# An antibody Fv against a MazEF toxin

This site posed a problem of mixed chemistry. It joined a helix with exposed nonpolar side chains, strands offering backbone hydrogen bonds, and an acidic tail, all to be met by one set of antibody loops. The target was the mRNA-degrading endonuclease toxin of a MazEF toxin-antitoxin module from Streptosporangiaceae.

Target sequence: MSPGDVWIVKHPVYGSEQVVLLSGALYNRQARVVFAAPVRTLVDSQGYSVPLSRGGYAAIDSMRMLAREDLIEQAGRLEEMDVTQIKIVLSVIFDLDID

Starting Fv: VH: QVQLQQSGAELVKPGASVKLSCKASGYTFTEFAMYWVKQRPGQGLEWIGEIYPGDGKTNFNEKFKSKATLTVDKSSSTAYMQLSSLTSEDSAVYYCTRPPWFLYWGQGTLVTVSA VL: DIQMTQSPASLSVSVGETVTITCRASENIRKFLAWYQQKQGKSPQLLVYAASKLLDGVPSRFSGSGSGTQYSLKINSLQSEDFGSYYCQHHFNGISTFGGGTKLEIK

The two are predicted to dock like this:
Amino acid sequence: MSPGDVWIVKHPVYGSEQVVLLSGALYNRQARVVFAAPVRTLVDSQGYSVPLSRGGYAAIDSMRMLAREDLIEQAGRLEEMDVTQIKIVLSVIFDLDID
Amino acid sequence: QVQLQQSGAELVKPGASVKLSCKASGYTFTEFAMYWVKQRPGQGLEWIGEIYPGDGKTNFNEKFKSKATLTVDKSSSTAYMQLSSLTSEDSAVYYCTRPPWFLYWGQGTLVTVSA
Amino acid sequence: DIQMTQSPASLSVSVGETVTITCRASENIRKFLAWYQQKQGKSPQLLVYAASKLLDGVPSRFSGSGSGTQYSLKINSLQSEDFGSYYCQHHFNGISTFGGGTKLEIK
Repeated sequence: MSPGDVWIVKHPVYGSEQVVLLSGALYNRQARVVFAAPVRTLVDSQGYSVPLSRGGYAAIDSMRMLAREDLIEQAGRLEEMDVTQIKIVLSVIFDLDID
Repeated sequence: QVQLQQSGAELVKPGASVKLSCKASGYTFTEFAMYWVKQRPGQGLEWIGEIYPGDGKTNFNEKFKSKATLTVDKSSSTAYMQLSSLTSEDSAVYYCTRPPWFLYWGQGTLVTVSA
Repeated sequence: DIQMTQSPASLSVSVGETVTITCRASENIRKFLAWYQQKQGKSPQLLVYAASKLLDGVPSRFSGSGSGTQYSLKINSLQSEDFGSYYCQHHFNGISTFGGGTKLEIK
């Protein structure tokens, strides 16, 4: 499990939803929770959504913690271009300037 | 394969309006924003604004907020830009373009405003 | 609003030379920067995204670099097909700004 992996996850009301993982592979290996952003078909115009090459938008500022057992199945992986943009957006949200 | 086919060149008079089209194919239209860009002859590029076809929401460069109106027709996968109260300053090539970044571009539509 | 200052505005060079084009942002843009090439009569084409990532299919003689407020596009060993105009662009949070452009002409 690494950033950019797309998963179908449990949803308490609608049964399932699609998310993209944001947390790193080393962290995910032993963590009880992972961090993910929902993939949506409607986008907020605020600019913290990343348009995906495969279609839809990763709503990065709506990220949440997910228990590992809520991950149902992997539905693919984002292109490098999309993962790169997600990482830059995360660096802005968390004020990471480790360049 | 992603294609953005823009409408043909326009010759219009000052004070008139024009409506440009950008027909999308090769992808799910409602899942991507559409951006619009202006390029005057011999000049650089200017971002006009964007529209999200899923719900029709728009965001504009402040310079163009009163000049341009962006709409979509989801059934035909077509984005539109209407330019109002045309002046010679509006004579340009207009592009539609689509994310990620500005990866996919239409061929451009030349608008000429002439008395 | 973020201002993008691109230089030089034009450059006359020969095939085989190395060219550097610069773009300065009015504030830290955190590598939300792209470079485009536009050949005469054509639409712009993406070359570089995220300041330094080369789009697939773009020749390796192109490279982007920079961080913070200062960014560069370098073309090593210029080829005849590289002549045209180049634009930097910042795009983030529903706002996009292009640099003024650099016209690259054959000497």

All structures and outcomes here were computed, and none was tested by experiment. Binder residues are marked HC (heavy chain) or LC (light chain) and numbered sequentially along each chain, not by an antibody scheme. Unmarked residues belong to the target. In each trial, a script made several swaps in the incumbent, the best design so far, and the variant was compared with it.

## The strands and the start of the helix

Carrying HC E31N/LC L55F/LC N93D, the binder in trial 1 was predicted to attach less firmly. HC Asn31 kept the glutamate's backbone hydrogen bond to Gly56, and LC Phe55 gained contact with Met81. However, LC Asp93 only grazed Gly47, where the asparagine had rested, and the salt bridge from LC Lys53 to Glu80 disappeared. These losses may have outweighed the gain.

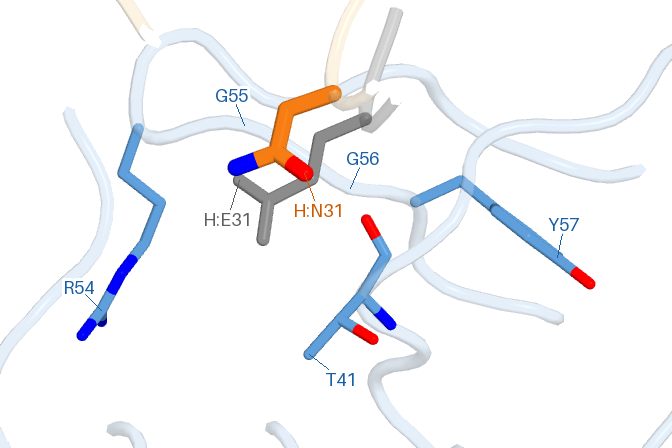
HC E31N near target Gly55 and Gly56, with the old side chain gray, the new one orange and target residues blue. Only one of the repeated predictions is pictured each time, with dashes for its possible hydrogen bonds; a bond that most other predictions lack is treated as absent in the text.

With HC D55M/HC P100H/HC W101R installed, trial 2 gave a far inferior predicted binder, which could not be placed reliably on the target. HC Pro100 and HC Trp101, in the third HC loop, had both lain against Met81, and HC Asp55 against Leu42. Polar and charged replacements plausibly suited the methionine poorly.

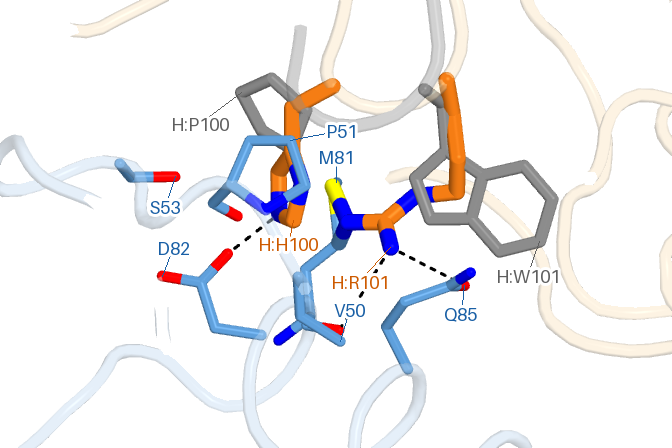
HC P100H/HC W101R with target Pro51, Ser53, Met81 and Gln85.

Trial 3 evaluated HC G54S/HC P100L/HC W101Q/LC L55V, and the result was a far looser predicted binder, again without a dependable pose. HC Gly54 and LC Leu55 had been marginal contacts, so suspicion fell on the same proline and tryptophan. Leucine preserved nonpolar character but not proline's restraint on the backbone.

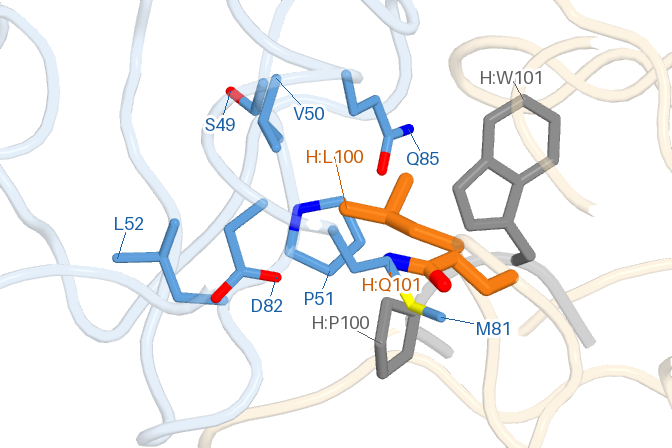
HC P100L/HC W101Q laid onto the earlier design's pose, near target Pro51, Met81 and Gln85.

In trial 4, HC F32S/HC P100Y/LC R30S made predicted binding much weaker. HC Ser32 gave up the phenylalanine's contacts with Ser53 and Gly55, while HC Tyr100 met Pro51 and Gln85 instead of Ser53 and Met81. LC Ser30 lost the arginine's salt bridge to Asp95. With separate patches disturbed, no single swap could be blamed, and the starting design remained the incumbent.

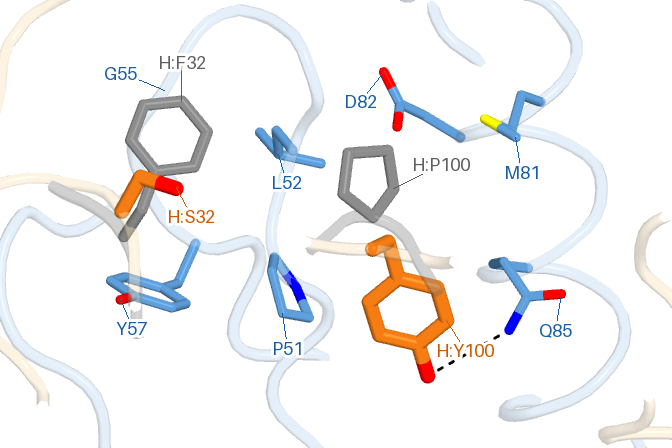
HC F32S/HC P100Y with target Pro51, Gly55, Tyr57, Met81 and Gln85.

## The helix face and the acidic tail

The HC E31W/HC D55N/LC K31F change in trial 5 helped predicted binding, and this variant became the incumbent. HC Trp31 kept the backbone bond to Gly56 and reached Thr41. LC Phe31 settled against Ile88, which the lysine had only brushed, while HC Asn55 drew away from Leu42. Added nonpolar contact and the removal of acidic groups facing an acidic target may both have contributed, despite the lost salt bridge from LC Lys53 to Glu80.

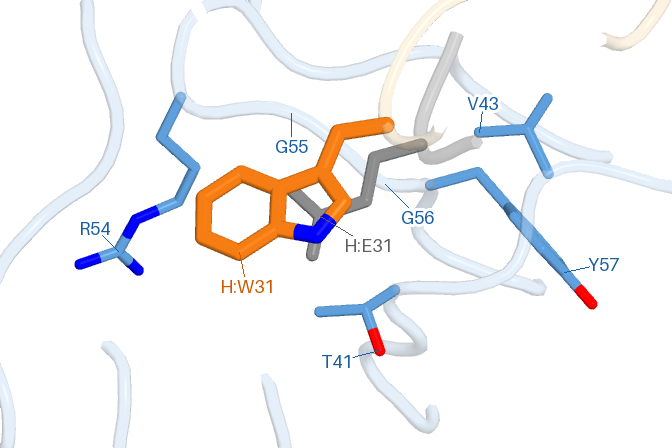
HC E31W with target Thr41, Gly55, Gly56 and Tyr57.

Once HC W31N/LC R30Y/LC N93F was in the sequence, in trial 6, predicted affinity was lower. HC Asn31 no longer reached Thr41. LC Tyr30 hydrogen-bonded to Asp95 but surrendered the arginine's salt bridge and its bonds to the backbone of Ser91 and Leu96. LC Phe93 traded a bond to the Gly47 backbone for contact with Tyr48, Ser49 and Val89. Gains elsewhere, including the restored Glu80 salt bridge, left the decline hard to explain from contacts alone.

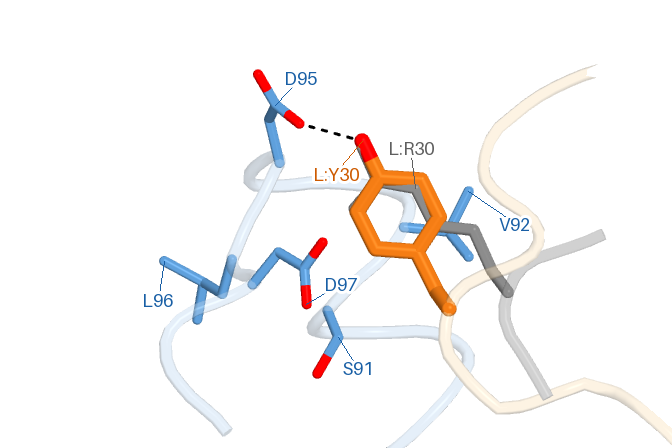
LC R30Y with target Ser91, Val92, Asp95 and Leu96.

Carrying LC R30Y/LC F31K/LC F32W, the binder in trial 7 was expected to attach more firmly, and it became the incumbent. LC Tyr30 lay along Ser91, Val92 and Asp95, hydrogen-bonding to the aspartate. LC Trp32 covered Ile88, Val89 and Val92 as the phenylalanine had, and HC Trp101 now reached Ile88, while the restored LC Lys31 largely released it. Because tyrosine had also appeared in the previous variant, the broader indole was a tempting explanation, though it was not tested alone.

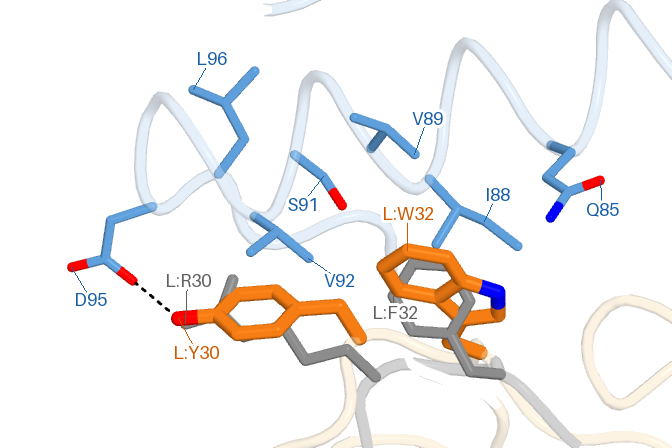
LC R30Y/LC F32W with target Ile88, Val89, Val92 and Asp95.

With HC Y52L/HC K57V/LC Y30M installed, trial 8 produced a far inferior predicted binder. LC Met30 still touched Ser91 and Val92 but could not supply the tyrosine's hydrogen bond to Asp95. HC Leu52 kept contact with Val43 through a smaller surface, and HC Val57 lost the lysine's faint approach to Asp44 and Ser45. Removing polar partners for the target's aspartates may have been costly.

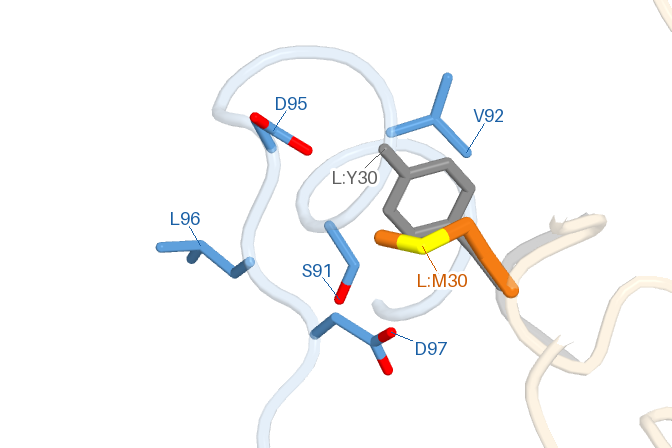
LC Y30M with target Ser91, Val92, Asp95 and Asp97.

## The turn at Gly55

Trial 9 evaluated HC W31T/HC K57N/HC R98H, which gave a looser predicted binder than the incumbent. HC Thr31 made a backbone bond to Tyr57 in place of the one to Gly56, and neighbouring HC Phe32 moved from Ser53, Arg54 and Gly55 to Pro51. The other swaps removed peripheral positive charges. The loop appeared to have slipped along the target, and new contacts from HC Pro100 and HC Trp101 to Gln85 did not compensate.

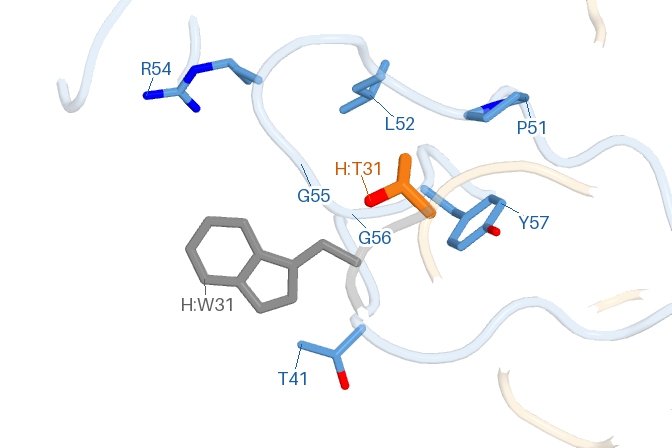
HC W31T with target Pro51, Gly55, Gly56 and Tyr57.

## The helix around Ile88

In trial 10, HC N55V/LC W32Q/LC A50N made predicted binding much weaker. LC Gln32 hydrogen-bonded to Gln85 and kept Ile88 but left Val89 and Val92. LC Tyr30 also lost contact with Ser91 and Asp95, and HC Trp101 with Ile88. Although LC Asn50 gained Thr84 and Ile88, and HC Val55 gained Leu42, an amide seemed a poor substitute for an aromatic ring over these nonpolar helix residues.

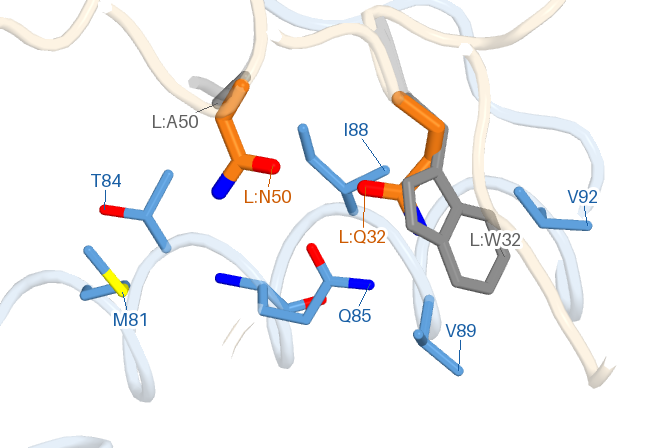
LC W32Q/LC A50N with target Thr84, Gln85, Ile88, Val89 and Val92.

The HC W31N/LC Y30R/LC W32L change in trial 11 hurt predicted binding. HC Asn31 preserved the contacts at Gly55 and Gly56, and LC Arg30 recovered the Asp95 salt bridge. LC Leu32, however, reached only Ile88, which HC Trp101 again let go. Nonpolar character was apparently insufficient here without the breadth to span both valines.

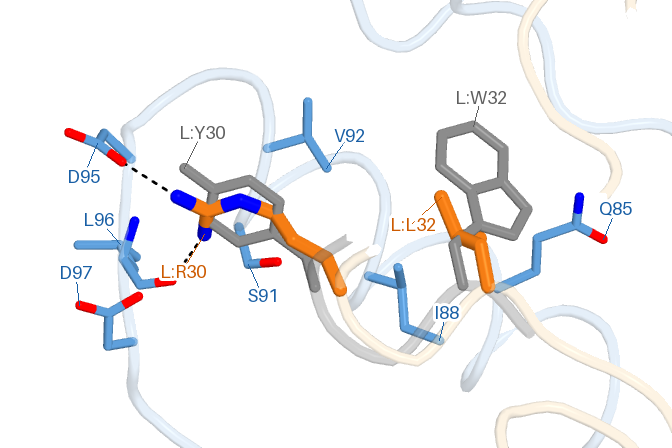
LC Y30R/LC W32L with target Ile88, Val92, Asp95 and Leu96.

Once LC W32I/LC Y49L/LC N93G was introduced in trial 12, predicted affinity was far lower and the pose became uncertain. LC Tyr49, a framework residue, had covered Met81 and Thr84, so the variant lost aromatic cover at both ends of the helix. LC Gly93 also lacked the side chain that had bonded to the Gly47 backbone.

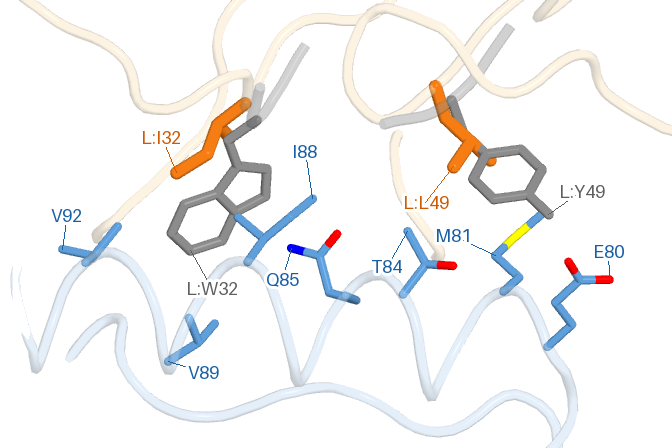
LC W32I/LC Y49L with target Met81, Thr84, Ile88 and Val92.

## Between Ser53 and Met81

Carrying HC P100S/LC K31M/LC L55F, the binder in trial 13 was predicted to attach far less firmly. HC Ser100 hydrogen-bonded to Gln85 but abandoned Ser53 and Met81, and HC Trp31 lost its backbone bond to Gly56. LC Met31 remained marginal, and LC Phe55 gained Met81 without rescuing the design. The more distant loss suggested that the proline helped position the whole HC.

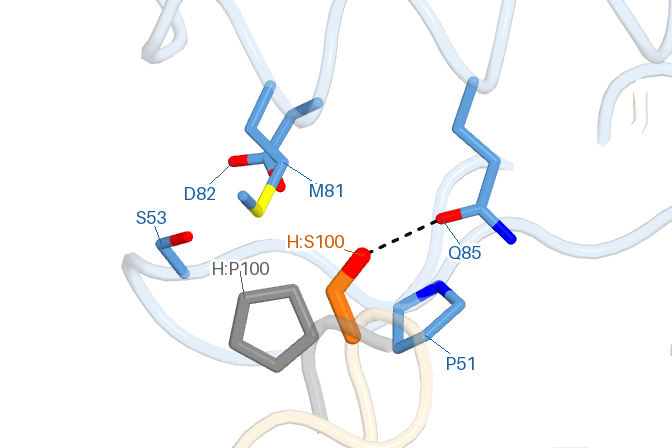
HC P100S with target Ser53, Met81 and Gln85.

With HC P100I/LC Y49I/LC F92K installed, trial 14 yielded a far inferior predicted binder with no trustworthy placement. Both isoleucines replaced rings that had touched Met81, and LC Lys92 put a charge where phenylalanine had met Tyr48. Any of these could have unsettled the interface.

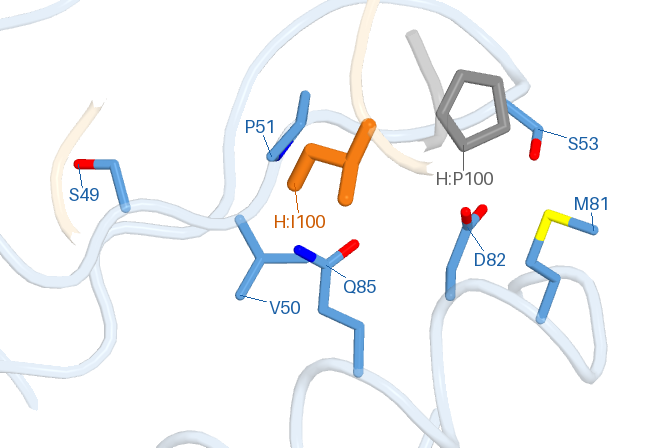
HC P100I laid onto the earlier design's pose, near target Pro51, Ser53 and Met81.

Trial 15 evaluated HC G54N/HC P100A/LC K31V, and the result was a far looser predicted binder. HC Asn54 gained Leu42 and a bond to the Val43 backbone, and LC Val31 gained Ile88. Yet HC Ala100 only skimmed Pro51 and Gln85, and the bond from HC Trp31 to Gly56 vanished again. Small and large replacements for the proline had now fared alike, pointing to its shape and rigidity.

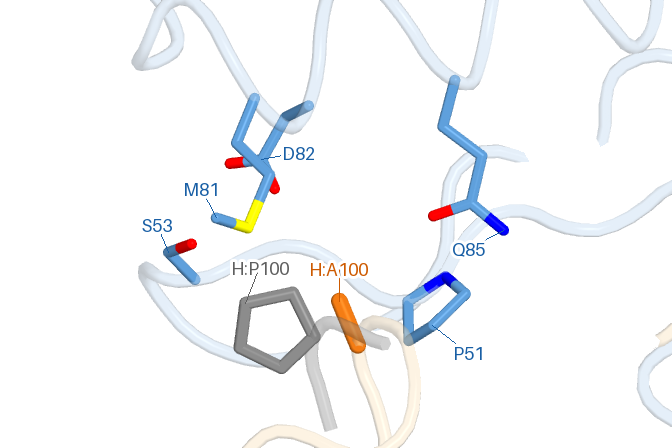
HC P100A with target Pro51, Ser53, Met81 and Gln85.

In trial 16, HC G54Y/LC Y49M/LC A50L made predicted binding much weaker, and no convincing pose emerged. LC Met49 replaced the ring over Met81 and Thr84. The other swaps added bulk where HC Gly54 had skirted Leu42 and LC Ala50 had skirted Thr84 and Ile88, so crowding was also possible.

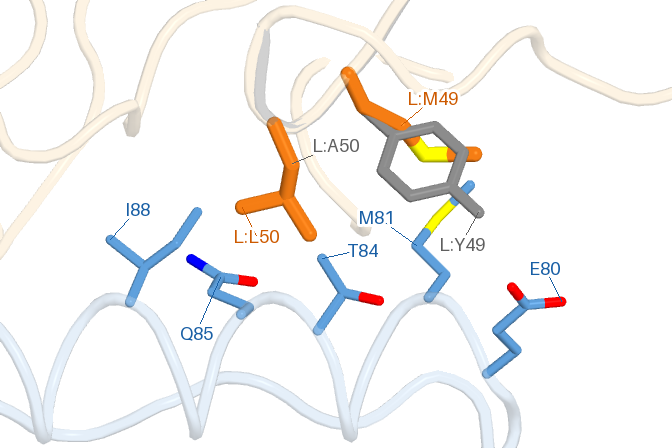
LC Y49M/LC A50L laid onto the earlier design's pose, near target Met81, Thr84 and Ile88.

## The loop at Tyr48

The HC W31N/HC L103Q/LC K53E/LC N93F change in trial 17 helped predicted binding, making this variant the incumbent. LC Phe93 gave up the asparagine's hydrogen bond but spread across Gly47, Tyr48, Ser49 and Val89, bridging loop and helix. HC Asn31 retained the Gly56 bond, while HC Gln103 and LC Glu53 only grazed Met81 and Thr84, respectively. The new ring was the most visible gain, but HC W31N/LC N93F had also featured in the decline of trial 6. Its value may therefore have depended on LC Trp32 or the accompanying swaps.

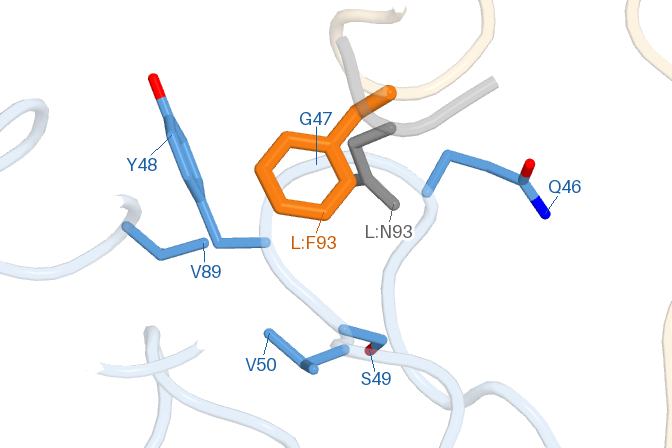
LC N93F with target Gly47, Tyr48, Ser49 and Val89.

## The assembled interface

The trial 17 design was the best overall, with a confidently modelled interface and predicted binding far better than the start. Its net swaps were HC E31N/HC D55N/HC L103Q/LC R30Y/LC F32W/LC K53E/LC N93F.

Final Fv: VH: QVQLQQSGAELVKPGASVKLSCKASGYTFTNFAMYWVKQRPGQGLEWIGEIYPGNGKTNFNEKFKSKATLTVDKSSSTAYMQLSSLTSEDSAVYYCTRPPWFQYWGQGTLVTVSA VL: DIQMTQSPASLSVSVGETVTITCRASENIYKWLAWYQQKQGKSPQLLVYAASELLDGVPSRFSGSGSGTQYSLKINSLQSEDFGSYYCQHHFFGISTFGGGTKLEIK

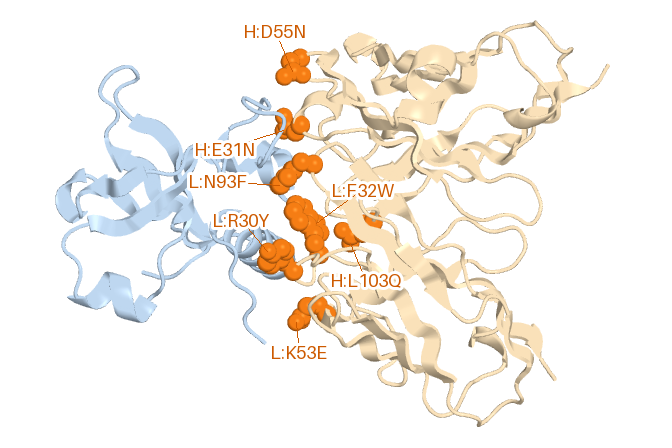
The final complex, with the target pale blue, the binder pale orange and side chains that differ from the start as orange spheres.

## What the target asks of a binder

The predictions favored broad aromatic cover of the helix: LC Trp32 over Ile88, Val89 and Val92, with HC Trp101 and LC Tyr49 at Met81. LC Phe92 and, in the final setting, LC Phe93 extended that cover to Tyr48. At LC position 30, they favored a side chain able both to lie against Val92 and to bond with Asp95, as tyrosine and arginine did.

On the strands, they favored HC Pro100 between Ser53 and Met81, HC Phe32 against Ser53 and Gly55, and HC Tyr52 by Val43. HC position 31 accepted quite different side chains, and every incumbent kept its backbone bond to Gly56.

Since swaps always came in groups, these preferences remained inferences. The predictions argued most consistently against replacing HC Pro100, exchanging the helix-facing rings for aliphatic or polar side chains, or enlarging HC Gly54. New contacts at the rim did not make up for disturbing that core.